Student: The target is a nuclear transport factor 2 family protein from Solirubrobacterales bacterium.

Target sequence: MSGTEIVMPEIGNNSPRQAWLRDFNIAFIEGEIDRTLGFVAEDITWELVGEGTIEGREGMRAWLQSMAGKTARKVEFHHFITHGRTAAVNGSYEMESGSKFEFCDIYEFTSAASDSPIVNYTSYVVRIQKEE

Starting nanobody, numbered sequentially: QVQLVESGGALVQPGGSLRLSCAASGFTSGLLVMRWYRQAPGKEREWVAGMERLFELISYEDSVKGRFTISRDDARNTVYLQMNSLKPEDTAVYYCNVISGREYWGQGTQVTVSS

Predicted structure:
Amino acid sequence: MSGTEIVMPEIGNNSPRQAWLRDFNIAFIEGEIDRTLGFVAEDITWELVGEGTIEGREGMRAWLQSMAGKTARKVEFHHFITHGRTAAVNGSYEMESGSKFEFCDIYEFTSAASDSPIVNYTSYVVRIQKEE
Amino acid sequence: QVQLVESGGALVQPGGSLRLSCAASGFTSGLLVMRWYRQAPGKEREWVAGMERLFELISYEDSVKGRFTISRDDARNTVYLQMNSLKPEDTAVYYCNVISGREYWGQGTQVTVSS
């Protein structure tokens, strides 16, 4: 389906929340809409800082559907940092056009349980390189 | 209380040009996805053009590439569709669609391309 190259850091078996977030991010990148929505709370808020927000699973579904066939050429994940009800994941992505971005996503979950859903999801994205 | 209002639809001869506008008001969040759709009589609604903020992508349906241009005026919170080299098959009601929090639709503006 998706032709995106995904580069993952090593995630140990004793880091269940990090593995959970890996699975979420893979589902998202691969456009698995229903699976992706299974990781988020019904009242999820996603903010792209400086740009706008997506509200609820319905908003997220609409957004994911709009992205069909429009994916990055490569996504590289650098760090997965988890603590209690919060996490941070950073990395980079490059579009087929050559545009390159660095990102840091901040997660808040409904509880500290390692499989509780995402209720707040905040993305900081910085353009590094534009298509020539 | 959010509102999307399309305008600029008209009757035009083949080869002509039109510029459609979609004025967005009442939104408390930015427009993350902005799209134009169209629906010809008796047909299903089809996607025409879109722009989105995460990947900074602008894309077009194949039959309109090179003829249509989507753009945005951030100061006026307005989305545009510049349509050049219009053909009879472009005849349709054109709808603005945005995602900001959730998905919203405008009521549409009629474009008719006919001699």

Every effect on binding discussed here is a prediction from computed structures, not a measurement.

What happens in the first trial, glycine 101 to alanine in the binder's CDR3?

Tutor: The modelled interface improves, making this the baseline. Gly101 forms backbone hydrogen bonds with the target's strand residues Thr53 and Glu55. Alanine keeps them and adds packing against Glu55, and its less flexible backbone may steady the pairing.

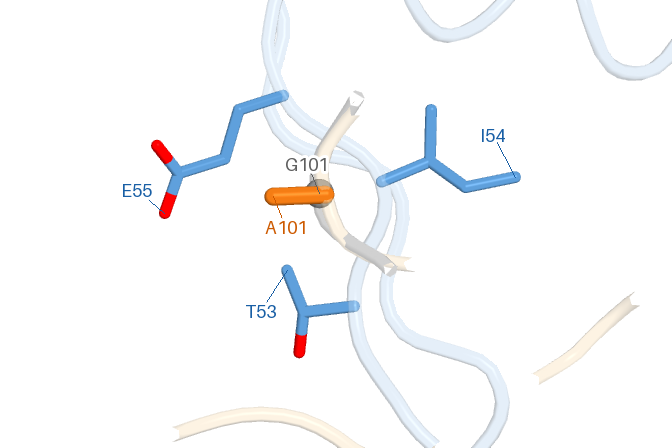
Glycine 101 to alanine beside target Thr53 and Glu55, with the old side chain gray, the new orange and target residues blue. These views use one predicted model apiece and draw its polar contacts as dashes; the text follows the consensus of the predictions, so the two can differ.

Student: And arginine 53 to lysine with leucine 57 to phenylalanine, in CDR2?

Tutor: The calculation favors the pair, and both are carried forward. Lysine preserves arginine's salt bridge to target Glu51. Phenylalanine retains leucine's contacts with target Lys70 and Met95 and also reaches Met67. Aromatic rings pack well against methionine, though either mutation could account for the gain.

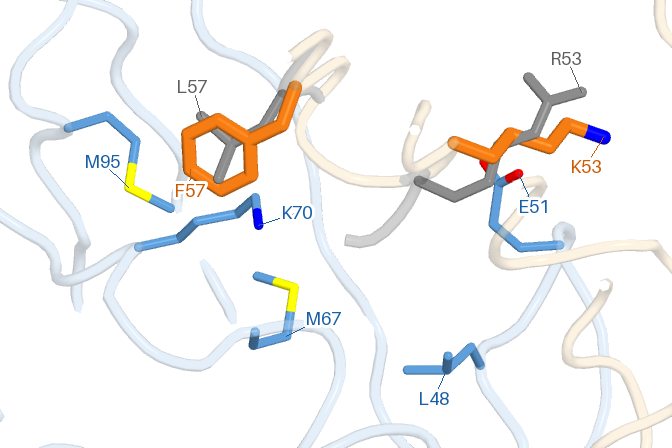
Arginine 53 to lysine and leucine 57 to phenylalanine, with target Glu51, Met67, Lys70 and Met95.

Student: What about leucine 54 to serine, also in CDR2?

Tutor: It comes out far behind in the prediction. Leucine rests against target Val125, whereas serine only grazes the target's Leu48, Glu51 and Phe101. A small polar group probably leaves this largely hydrophobic spot underfilled.

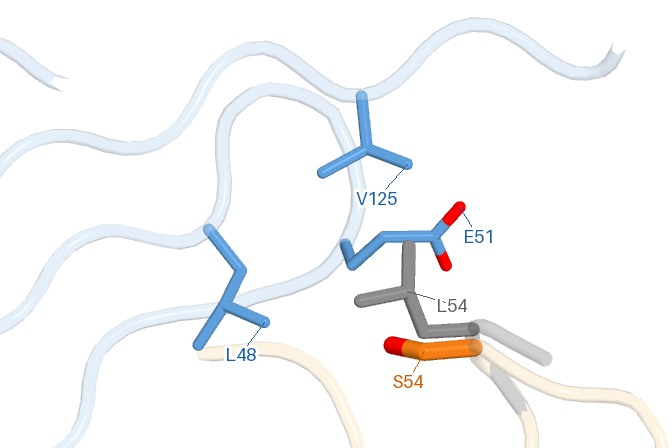
Leucine 54 to serine near target Leu48, Glu51 and Val125.

Student: How does serine 29 to threonine in CDR1 fare with glutamate 56 to glycine in CDR2?

Tutor: The modelled interaction gets stronger, and both join the baseline. Threonine keeps serine's hydrogen bond to the backbone of target Thr53 and adds packing there. Glycine gives up glutamate's salt bridge to target Arg127 and makes no lasting contact. That bridge appears dispensable, but the two mutations' contributions can't be separated.

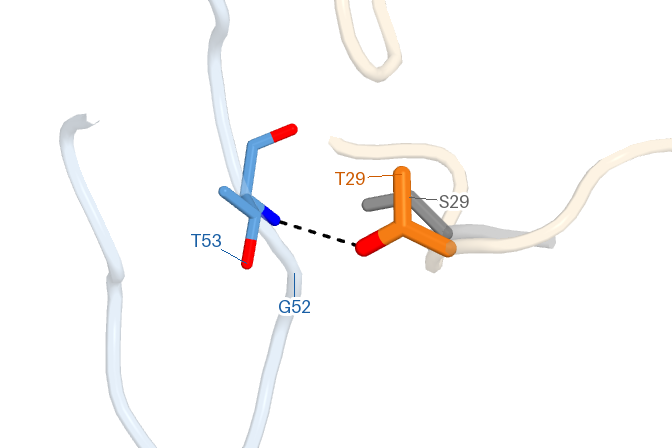
Serine 29 to threonine beside target Gly52 and Thr53.

Student: Next, phenylalanine 57 to methionine with serine 100 to asparagine?

Tutor: The pair is heavily disfavored, with no reliable placement of the binder to inspect. In the baseline, Phe57 lies against target Met67, Lys70 and Met95, while CDR3's Ser100 only brushes target Thr53 and Ile54. Losing the ring could matter, as could enlarging the serine.

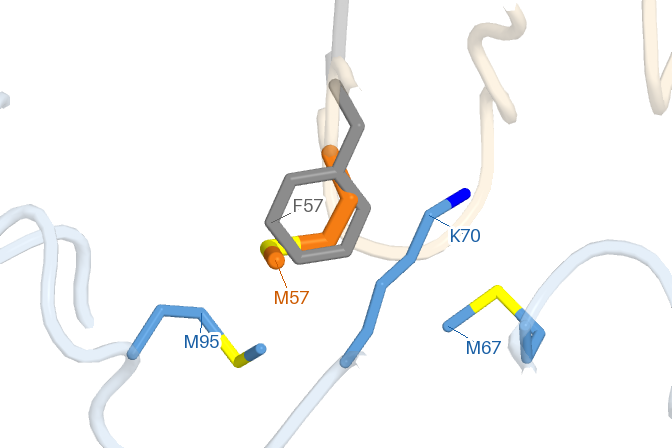
Phenylalanine 57 to methionine near target Met67, Lys70 and Met95.

Student: And phenylalanine 57 to tryptophan?

Tutor: The prediction is essentially unchanged, so phenylalanine stays. Tryptophan covers the same target residues, Met67, Lys70 and Met95. There seems to be room for a larger ring, but no benefit from it.

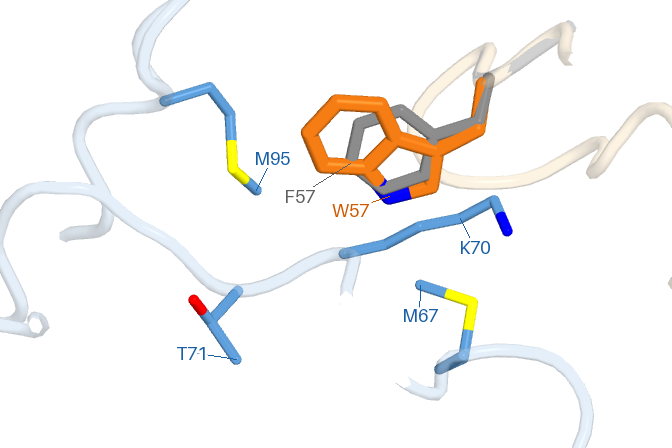
Phenylalanine 57 to tryptophan among target Met67, Lys70, Thr71 and Met95.

Student: What does glycine 30 to serine in CDR1 do with arginine 102 to histidine in CDR3?

Tutor: The modelled interface deteriorates. Both original residues hardly meet the target. Serine now hydrogen-bonds to the backbone of target Glu51, histidine packs against target Glu55, and further contacts appear elsewhere. These gains don't explain the decline, so added contacts alone are a poor guide.

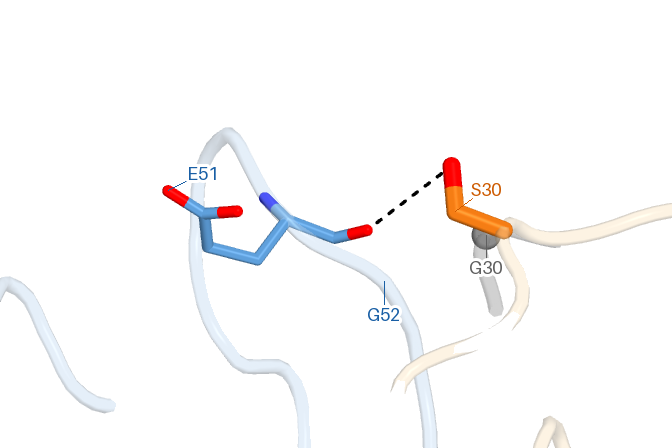
Glycine 30 to serine beside target Glu51 and Gly52.

Student: How about leucine 32 to phenylalanine, in CDR1?

Tutor: The modelled interaction gets much weaker. Leucine sits on the target's strand residues Leu48, Glu51, Gly52 and Ile54. Phenylalanine touches these plus Thr53, while binder Thr29 loses its packing on that residue. The rigid ring may fit this surface poorly and shift the loop.

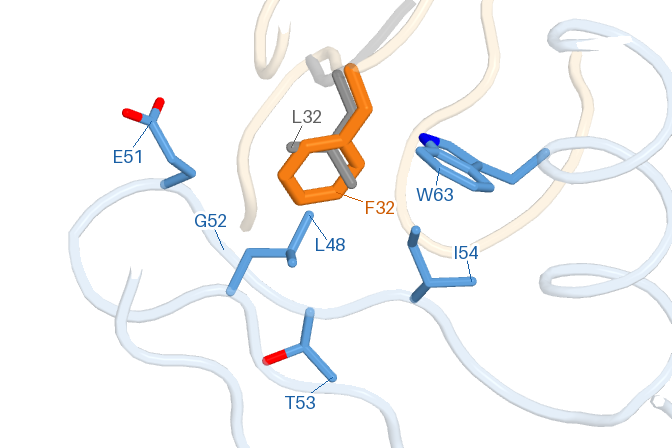
Leucine 32 to phenylalanine against target Leu48, Glu51, Gly52, Thr53 and Ile54.

Student: And alanine 101 to aspartate?

Tutor: Aspartate is disfavored by the calculation. It keeps alanine's backbone hydrogen bonding and packing with target Glu55, but puts a negative charge beside that acidic residue. Repulsion is a plausible cause.

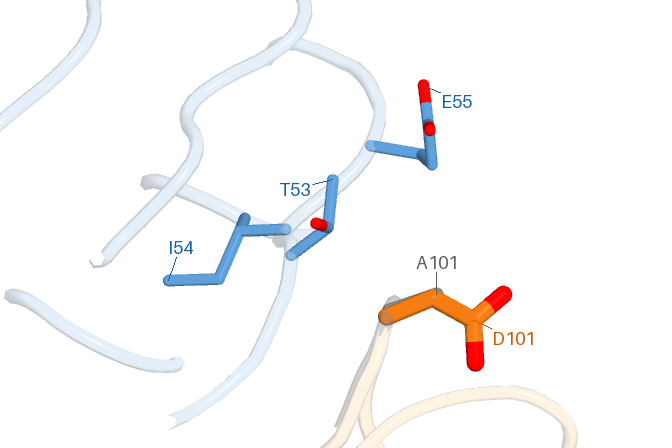
Alanine 101 to aspartate beside target Thr53, Ile54 and Glu55.

Student: What comes of glycine 30 to valine with leucine 54 to tryptophan?

Tutor: This design falls far behind, and the prediction cannot settle on a bound arrangement. Gly30 previously skimmed target Glu51 and Gly52, and Leu54 packed against target Val125. Both replacements are bulkier, so crowding at either site is possible.

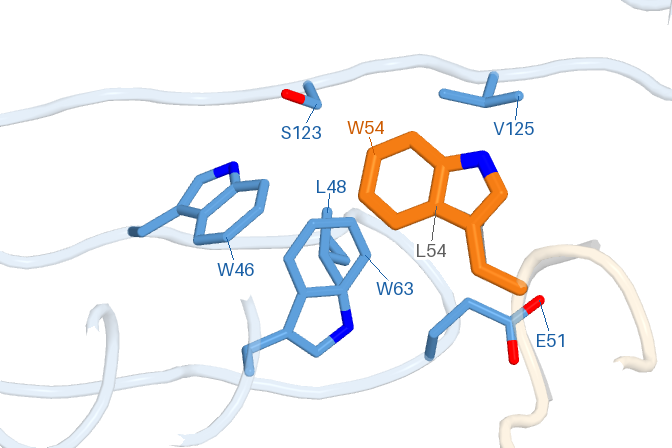
Leucine 54 to tryptophan near target Trp46, Leu48, Trp63 and Val125.

Student: What about phenylalanine 55 to isoleucine, in CDR2?

Tutor: The modelled interaction weakens. Phenylalanine bridges the target's helix residues Trp63 and Met67 and its strand residues Tyr93, Met95 and Phe101. Isoleucine keeps the strand contacts and a backbone hydrogen bond with target Arg127, but loses the helix. It seems too short to span this hydrophobic pocket.

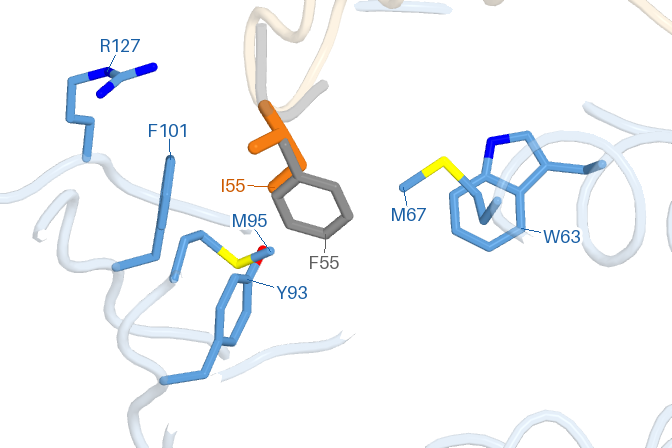
Phenylalanine 55 to isoleucine among target Trp63, Met67, Tyr93, Met95, Phe101 and Arg127.

Student: And phenylalanine 55 to tryptophan with alanine 101 to leucine?

Tutor: The modelled interface deteriorates sharply. Tryptophan holds on to target Met67, Tyr93 and Met95, but loses Trp63, Phe101 and the hydrogen bond with Arg127. Leucine maintains the pairing with target Glu55 and adds contacts with Thr53. A poorly seated tryptophan would explain the result, though leucine may contribute.

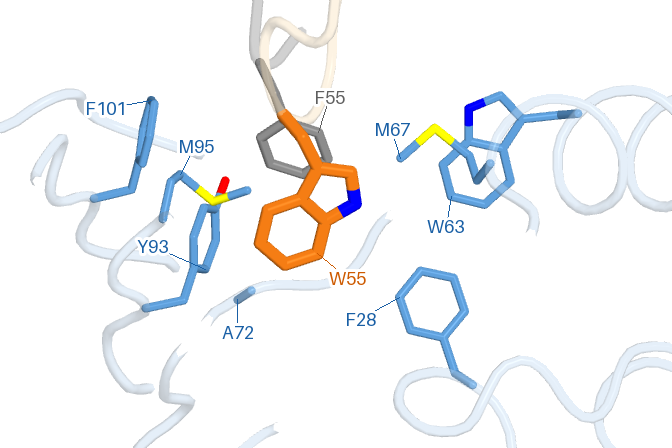
Phenylalanine 55 to tryptophan among target Trp63, Met67, Tyr93, Met95 and Phe101.

Student: How does phenylalanine 55 to glycine fare with alanine 101 to leucine?

Tutor: The calculation strongly disfavors it and yields no trustworthy complex. Glycine removes the ring that filled the target's pocket, a likely heavy cost. Leucine adds bulk where alanine met target Glu55, but is never tested alone.

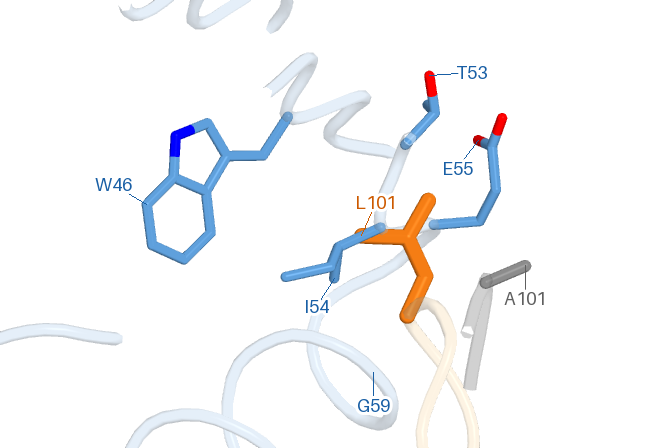
Alanine 101 to leucine, overlaid on the baseline's pose near target Thr53, Ile54 and Glu55.

Student: What about leucine 32 to histidine with serine 100 to asparagine?

Tutor: The pair ends up well behind, with the binder's position uncertain. Histidine puts a polar ring where leucine met target Leu48 and Ile54, which may suit those hydrophobic residues badly. Asparagine, replacing a serine at the fringe of target Thr53 and Ile54, could also be responsible.

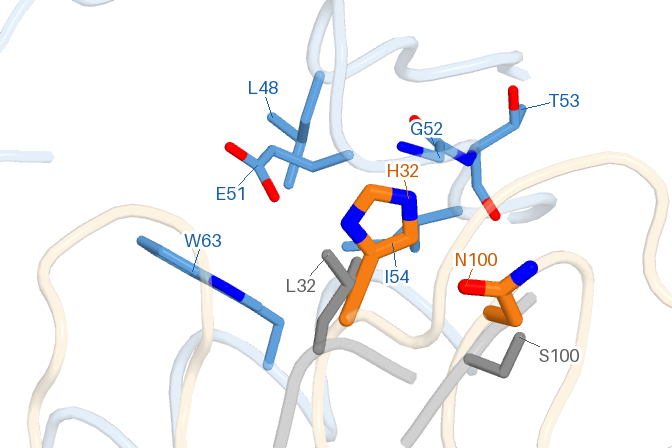
Leucine 32 to histidine and serine 100 to asparagine, near target Leu48, Thr53 and Ile54.

Student: And leucine 32 to alanine with serine 100 to valine?

Tutor: Again the prediction is far poorer, and no dependable binding geometry emerges. Alanine probably cannot cover leucine's patch around target Leu48 and Ile54, while valine replaces a lightly touching hydroxyl with a branched hydrophobic group. Their effects remain entangled.

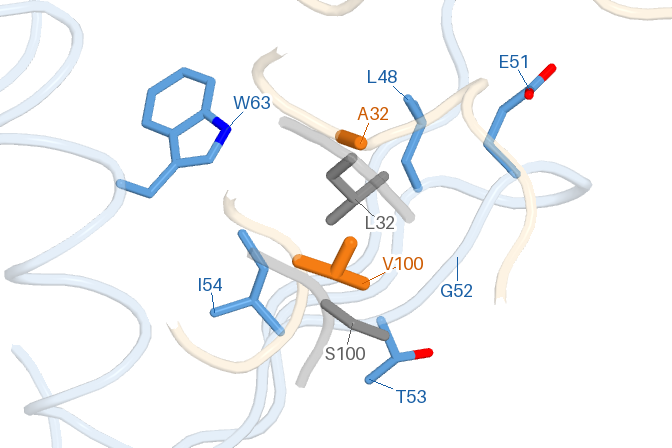
Leucine 32 to alanine and serine 100 to valine, near target Leu48, Thr53 and Ile54.

Student: Which design is best overall?

Tutor: The baseline from the fourth trial, which comes out far ahead of the start and has a confidently predicted interface. It carries serine 29 to threonine, arginine 53 to lysine, glutamate 56 to glycine, leucine 57 to phenylalanine and glycine 101 to alanine.

Final sequence: QVQLVESGGALVQPGGSLRLSCAASGFTTGLLVMRWYRQAPGKEREWVAGMEKLFGFISYEDSVKGRFTISRDDARNTVYLQMNSLKPEDTAVYYCNVISAREYWGQGTQVTVSS

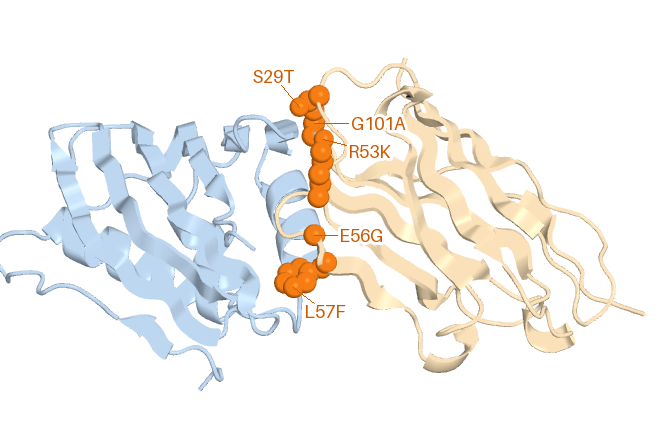
The final complex, with the target pale blue, the binder pale orange and side chains that differ from the start as orange spheres.

Student: So what does this target want from a binder?

Tutor: The predictions favor well-fitted hydrophobic side chains. Binder Phe55 spans the pocket between the target's helix and strands, Leu32 covers target Leu48 and Ile54, and Leu54 meets target Val125. At binder position 57, phenylalanine or tryptophan suits target Met67, Lys70 and Met95.

Around that core, the favored design hydrogen-bonds to the target's Thr53 and Glu55 through Thr29 and the backbone of a small, uncharged Ala101. It also keeps a positive charge at binder position 53 facing target Glu51.

The calculations argue against shrinking or enlarging binder residues 32, 54 and 55, and against an acidic residue at 101. Replacing binder Gly30 or Ser100 also calls for caution, although those positions were only changed alongside others.